# A nanobody against a bacterial iron-sulfur cluster assembly accessory protein

This site on a bacterial iron-sulfur cluster assembly accessory protein poses a mixed chemical problem. Methionines and aromatic rings lie between a largely polar helix and a glycine-rich loop, so a binder must cover hydrophobic surface without stranding the polar groups alongside it. All structures and outcomes here are computed predictions, untested by experiment.

Target: MITLSPRAADQIRQMQRDNAATGQPLRVLVEDGGCSGHQYGMSFDDPRPDDTRMESEGVPIVVDPASLKHLDGTHIDFDDGLQGRGFEIKNPNAKNTCGCGKSFG

Starting nanobody: QLQLVETGGGLVKPGGSLRLSCVVSGFTFNNYIDAWVRQAPGKELEWVSSIFPGTGSTYYEDSVKGRFTISTDNAKNTLYLQMSSLKPEDTAVYYCARQDLFRIGSWYWGQGTQVTVSS

Predicted starting complex, target first:
């Protein structure tokens, strides 16, 4: 459903440590917003009864029902290499990023 | 609200140096990446350099490696780009940017500062 690259999982575990959230699952969500009409977000919180639960690269993931319909097949990568772009998202149902003229990558 | 304001641009001769500053104010994050990005006239945005939190690791586009240095001063909430050995092809508007790692693919941008390298 949602997949993480090994690099993304490593960075998420670091963020868990930085935010005293070790042991809490990663919540992936979609909000209305941004130039493209969707904004992807992450948080660490406890699972809820109606969450869809999954795991990728050893990271437990939860998604609420409203977000799930936008996230099918989404892949999250982390670019800490030569270009330093941070988290990147690949969603087979999504278009290009914001058209404000300042997107790169 | 998060604001980024670049200063330090100007006109400089080839071989010269400039130091760009980016003051960050408003709400701040614990988990972010800071970057410098430039746009030459009629060109696409080009990533220049990034600095990562935690490790302080820095990364540079090949054409600026060895000439540009990214750094931060956390006490002043300020990002810097020290540019030396400047070339005419470095002429561009330079933007600082910050990504909140909890908001995937979202960058907060400054307004830009013009750097012109010309004889």
């Amino acid at each position: 459903m949602i997949t993480l690259s090994p690099r993304a999982a490593d960075q998420i575990r670091q963020m868990q440590r930085d935010n005293a959230a070790t042991g809490q699952p990663l919540r992936v969500l979609v909000e209305d917003g941004g130039c493209s009409g969707h904004q992807y977000g992450m948080s660490f919180d406890d699972p809820r009864p109606d969450d869809t639960r999954m795991e990728s690269e050893g990271v437990p993931i939860v998604v609420d029902p409203a977000s799930l319909k936008h996230l099918d097949g989404t892949h999250i990568d982390f670019d800490d290499g030569l270009q330093g772009r941070g988290f990147e998202i690949k969603n087979p149902n999504a278009k290009n990023t914001c058209g404000c003229g300042k997107s790169f990558g | 609200q998060l604001q980024l304001v670049e200063t330090g641009g100007g006109l400089v001769k080839p071989g010269g140096s400039l130091r760009l500053s980016c003051v960050v104010s408003g709400f701040t994050f614990n988990n972010y990446i800071d970057a410098w990005v430039r746009q030459a006239p009629g060109k696409e945005l080009e990533w220049v350099s990034s600095i990562f939190p935690g490790t302080g690791s820095t990364y540079y586009e090949d054409s600026v490696k060895g000439r540009f240095t990214i750094s931060t001063d956390n006490a002043k909430n300020t990002l810097y780009l020290q540019m030396s050995s400047l070339k005419p092809e470095d002429t561009a508007v330079y933007y600082c940017a910050r990504q909140d790692l909890f908001r995937i693919g979202s960058w907060y941008w400054g307004q830009g500062t013009q750097v012109t390298v010309s004889s």

Numbering is sequential along each chain and follows no antibody scheme. Substitutions are always in the binder, and each variant is built on and compared with the running best.

## CDR3 and its surroundings

The first variant is Asn30Lys + Gly54Ser + Gln99Leu + Ser106Lys. Gln99 hydrogen-bonds to the backbone of target Arg85, and Ser106 to target Gln39; the other two contribute little contact. The predicted effect on affinity is beneficial, and this becomes the running best. Both hydrogen bonds disappear and Leu99 only grazes target Arg85 and Gly86, so the contacts do not explain the gain.

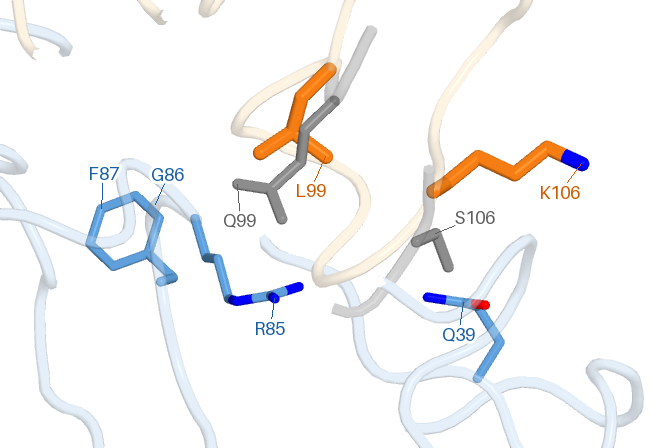
Gln99Leu and Ser106Lys, with old side chains gray, new ones orange, and target Gln39, Arg85, Gly86 and Phe87 blue. The close-ups each come from a single predicted structure, whose polar contacts are dashed; the text counts only contacts that most of the models share.

Ile104Leu alters a residue that pairs its backbone with target Tyr40 and nestles among target Tyr40, Met42, Phe87 and Ile89. The prediction is reduced binding, so isoleucine stays. No reliable binding mode emerges. Isoleucine's beta branch probably suits both the strand-like backbone and the shape of this patch.

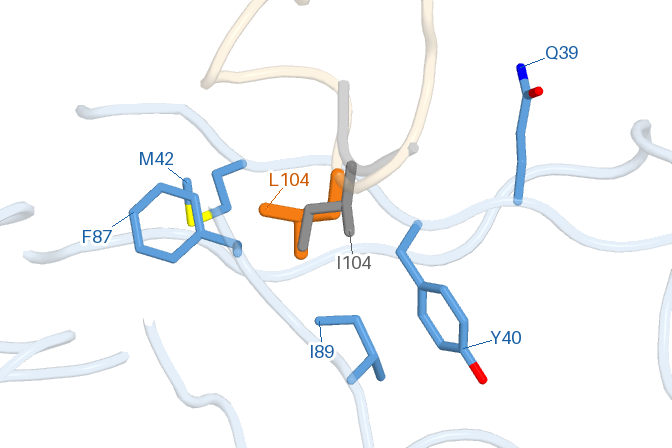
Ile104Leu beside target Tyr40, Met42, Phe87 and Ile89.

Asn31His + Tyr59Thr + Leu101Tyr + Ile104Leu extends that substitution. Asn31 hydrogen-bonds to target Asp18 and Asn19, Tyr59 to target Asp80, and Leu101 rests against target Met15 and Phe87. The modelled hold is much looser. The complex is poorly defined, and the added substitutions seem to compound the cost of Leu104.

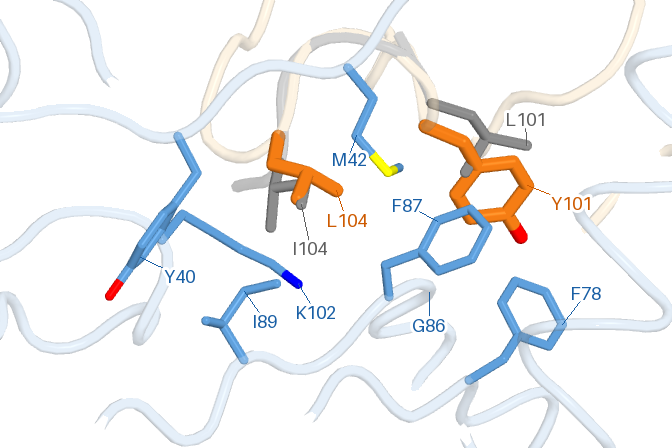
Ile104Leu and Leu101Tyr near target Tyr40, Met42 and Phe87.

Asn31Ile + Ser54Ile + Phe102Ile + Gly105Lys includes Phe102, which contacts target Met15, Asn19, Met42, Ser43 and Phe44 and pairs with that Met42's backbone. The expected effect on affinity is strongly detrimental. The binder cannot be placed reliably, plausibly because both the ring and Asn31's polar group are gone.

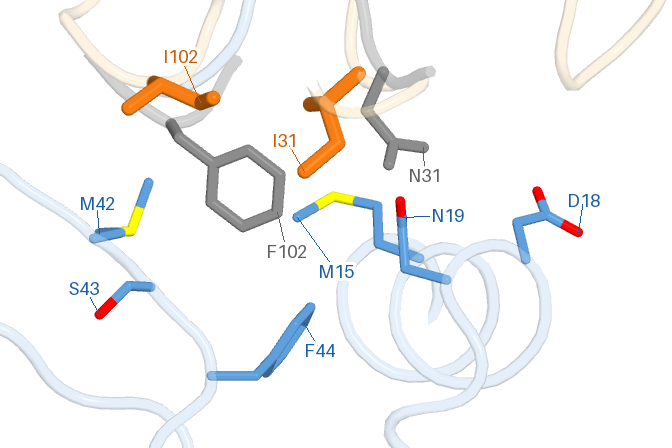
Phe102Ile and Asn31Ile with target Met15, Asn19, Met42 and Phe44.

## Around the target's glycine-rich loop

Lys30Ser + Phe52Asn + Ser54Asn + Thr55Gly replaces a ring lying against target Phe78, Asp80 and Gly84, along with three peripheral residues. The prediction is reduced binding. Asn54 gains a hydrogen bond to target Asp18, but Asn52 makes only glancing contact, and some packing against target Lys102 and Phe104 is lost. No single substitution can be blamed.

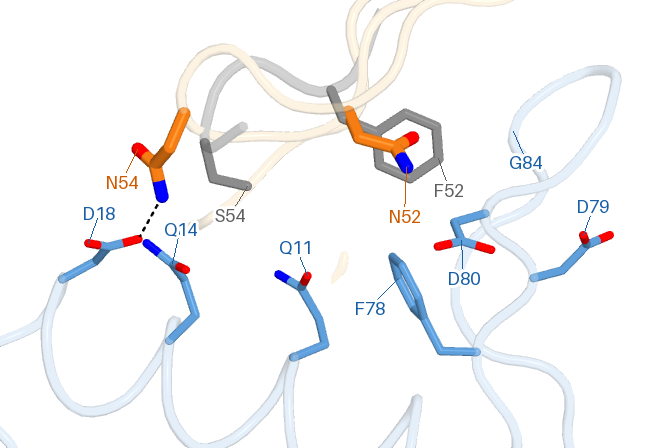
Phe52Asn and Ser54Asn near target Asp18, Phe78 and Asp80.

In Tyr59Phe + Leu99Phe + Phe102Leu + Gly105Arg, the old Tyr59 bonds to the backbone of target Asp80, Leu99 skims the same loop, and Phe102 covers target Met42. The computed hold is much looser, with no dependable arrangement. Lost contacts or added bulk in CDR3 could be responsible.

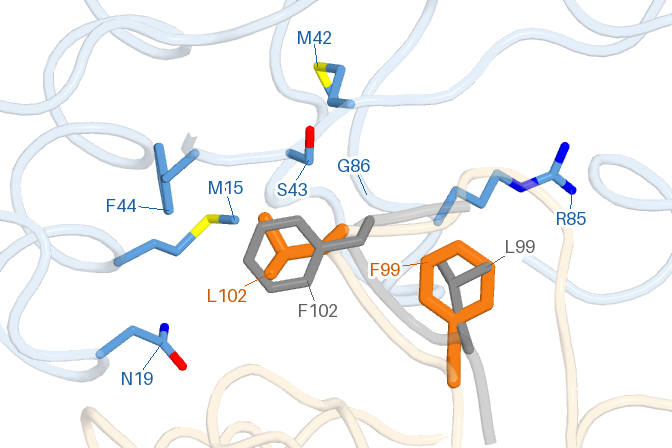
Phe102Leu and Leu99Phe with target Met42, Phe44 and Arg85.

Asn31Asp + Ile33Leu + Ser50Arg + Gly105Pro changes Asn31 at the target helix, Ile33 against target Phe78, and Ser50 near target Gly84. The predicted effect on affinity is strongly detrimental, and no convincing complex forms. Arginine may crowd the target loop, while proline may distort CDR3.

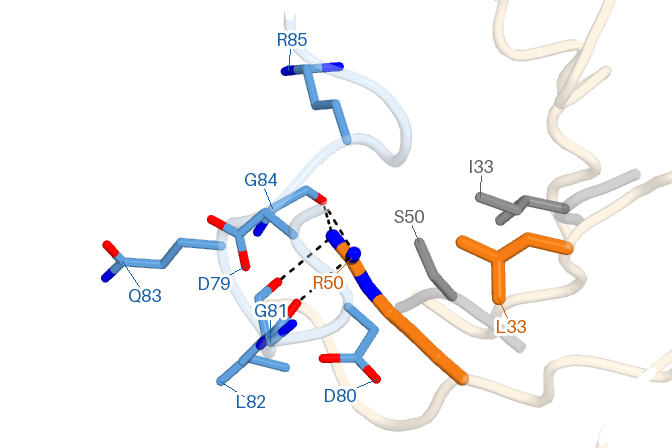
Ser50Arg and Ile33Leu beside target Asp79 through Arg85.

Asn31Ser + Asp34Met + Phe52Asn + Arg103Glu revisits the helix and loop contacts. Asp34 has no steady partner, while Arg103 brushes target Glu31, Gln39 and Tyr40. Binding is predicted to fall sharply, and the binder's placement is uncertain. Reversing a charge near target Glu31 is one possible cause.

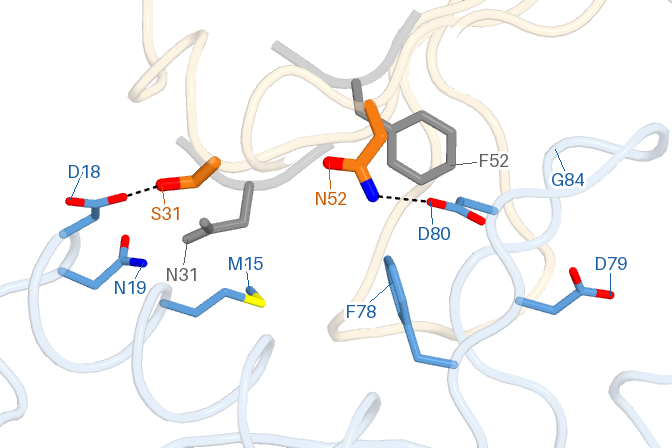
Phe52Asn and Asn31Ser with target Met15, Asn19, Phe78 and Asp80.

## CDR1 and the target helix

Asn31Met + Ser54His is still built on the first variant. Asn31 touches target Met15 and bonds to target Asp18 and Asn19, while Ser54 skims target Gln14 and Asp18. The modelled hold is looser, without a trustworthy geometry. Larger side chains may fit poorly against this polar face.

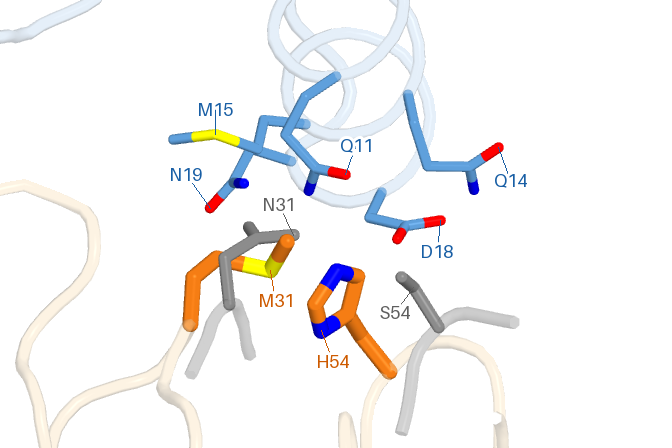
Asn31Met and Ser54His facing target Gln14, Met15, Asp18 and Asn19.

Phe29Ser + Asn31Ser changes the same helix contact and a phenylalanine with no steady target partner. The expected effect on affinity is beneficial, and both substitutions join the running best. Ser31 retains target Met15 and the bond to target Asn19 but loses the one to Asp18; Ser29 just reaches that asparagine. Contacts alone do not explain the gain, though CDR1 may settle more comfortably.

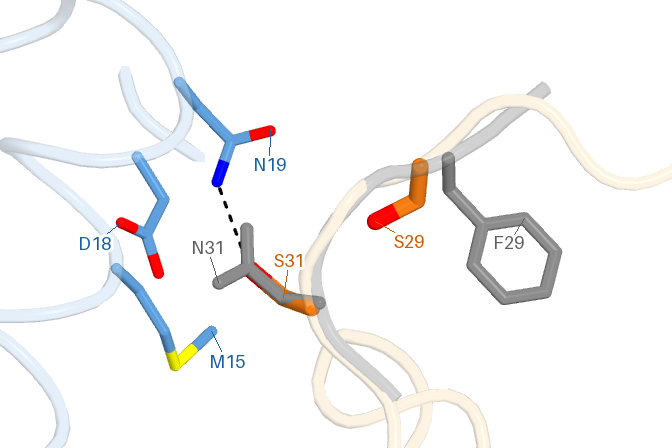
Asn31Ser and Phe29Ser beside target Met15, Asp18 and Asn19.

## CDR3 and the target strands

Ile33Leu + Ser54Ala + Leu99Ile + Leu101Ile alters three lightly engaged residues and Leu101, which lies against target Met15 and Phe87. The prediction is greatly reduced binding, with no clear docking. Since hydrophobicity hardly changes, side-chain shape is the likelier cause.

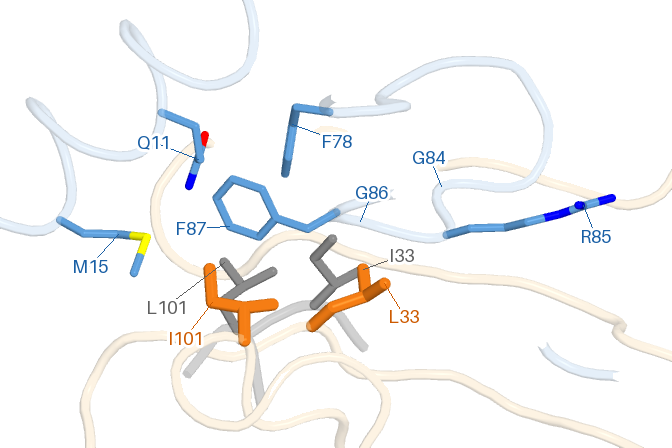
Leu101Ile and Ile33Leu near target Met15, Phe78 and Phe87.

Lys30Tyr + Leu101Phe + Ile104Leu + Gly105Phe changes Leu101 and Ile104, both against target Phe87, and two residues with little contact. The computed hold is much looser, and the interface is unresolved. The new rings may add crowding to the cost already seen for Leu104.

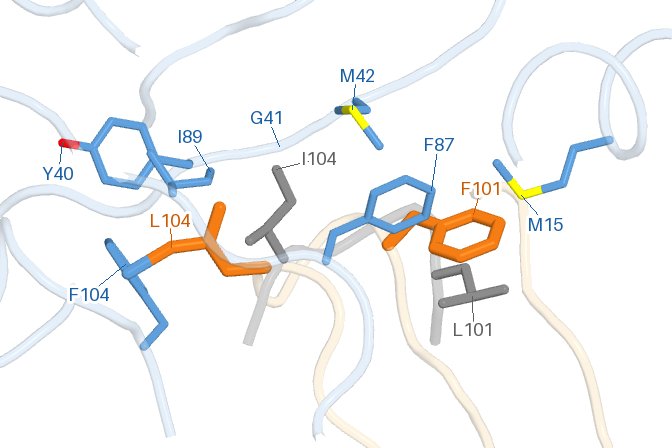
Ile104Leu and Leu101Phe with target Met15, Tyr40, Met42 and Phe87.

In Ser31Asp + Tyr59Gln + Leu101Ile + Phe102Tyr, the old Tyr59 bonds to target Asp80 and the other three converge on target Met15. The predicted effect on affinity is strongly detrimental, leaving no reliable contacts to inspect. A new charge and hydroxyl around that methionine may be costly to bury.

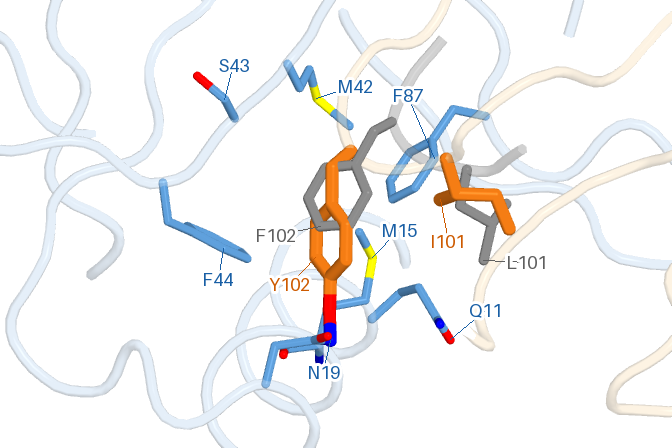
Phe102Tyr and Leu101Ile near target Met15, Met42, Phe44 and Phe87.

Phe102Leu + Lys106Asp replaces the ring spanning target Met15, Met42 and Phe44, plus a lysine without steady contact. Binding is predicted to drop steeply, and no definite complex emerges. Leucine probably covers that surface less well, although the charge reversal may also matter.

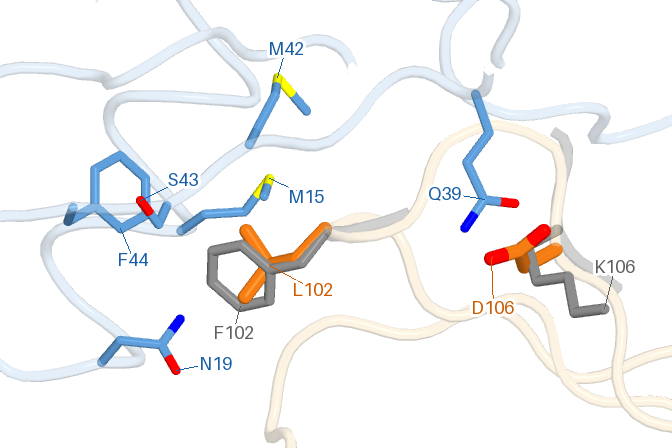
Phe102Leu and Lys106Asp with target Met15, Gln39, Met42 and Phe44.

## Binder position 52 and its neighbours

Lys30Ser + Ile33Ala + Phe52Asn + Phe102Leu trims two lightly touching residues and replaces the rings on target Phe78 and Met42. The modelled hold is much looser, and the binder's orientation is doubtful. Losing Phe102 is again a plausible contributor.

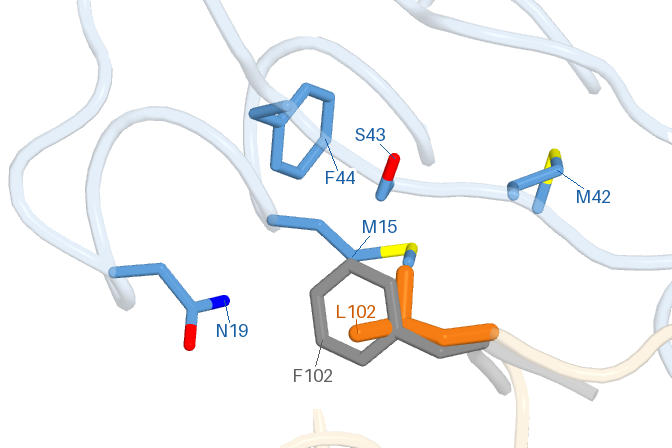
Phe102Leu beside target Met15, Asn19, Met42 and Phe44.

Phe52Asn alone removes the ring from target Phe78, Asp80 and Gly84. The expected effect on affinity is beneficial, and the substitution is kept. Asn52 hydrogen-bonds to target Gln11 and Asp80, and binder Ser54 also bonds to that glutamine, although some framework contacts with target Lys102 and Phe104 disappear. A small amide seems suited to bridging helix and loop. Earlier variants containing it had other substitutions, which may have masked the benefit.

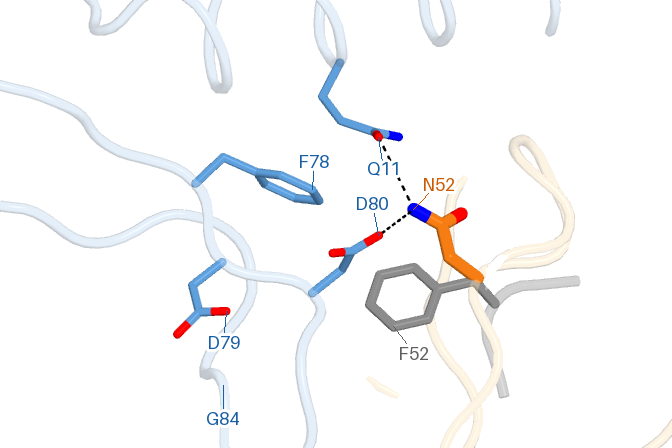
Phe52Asn with target Gln11, Phe78, Asp80 and Gly84.

## The whole interface

The best design overall carries Phe29Ser + Asn30Lys + Asn31Ser + Phe52Asn + Gly54Ser + Gln99Leu + Ser106Lys. It is predicted to bind far better than the start, with moderate confidence in its interface.

Final nanobody: QLQLVETGGGLVKPGGSLRLSCVVSGFTSKSYIDAWVRQAPGKELEWVSSINPSTGSTYYEDSVKGRFTISTDNAKNTLYLQMSSLKPEDTAVYYCARLDLFRIGKWYWGQGTQVTVSS

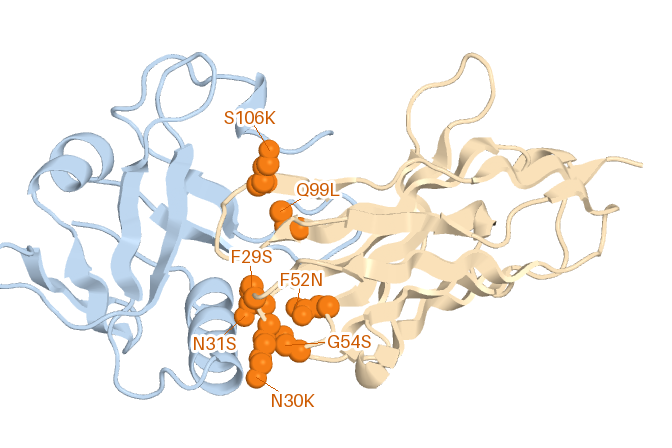
The final complex, with the target pale blue, the binder pale orange, and side chains that differ from the start as orange spheres.

The predictions favor a precisely shaped hydrophobic CDR3: Leu101 against target Met15 and Phe87, Phe102 across target Met15, Met42 and Phe44, and beta-branched Ile104 among target Tyr40, Met42, Phe87 and Ile89. Of these, only Ile104 is tested alone; the case for the others rests on combined substitutions.

Around that core they favor small polar binder residues: Ser31 at target Asn19, Asn52 between target Gln11 and Asp80, and Ser54 at target Gln11. Binder Ile33, Trp47 and Tyr59 cover the target loop, with the tyrosine also supplying a hydrogen bond. The predictions argue against bulky or acidic residues at binder position 31, against losing the Phe102 ring, and against treating leucine and isoleucine as interchangeable.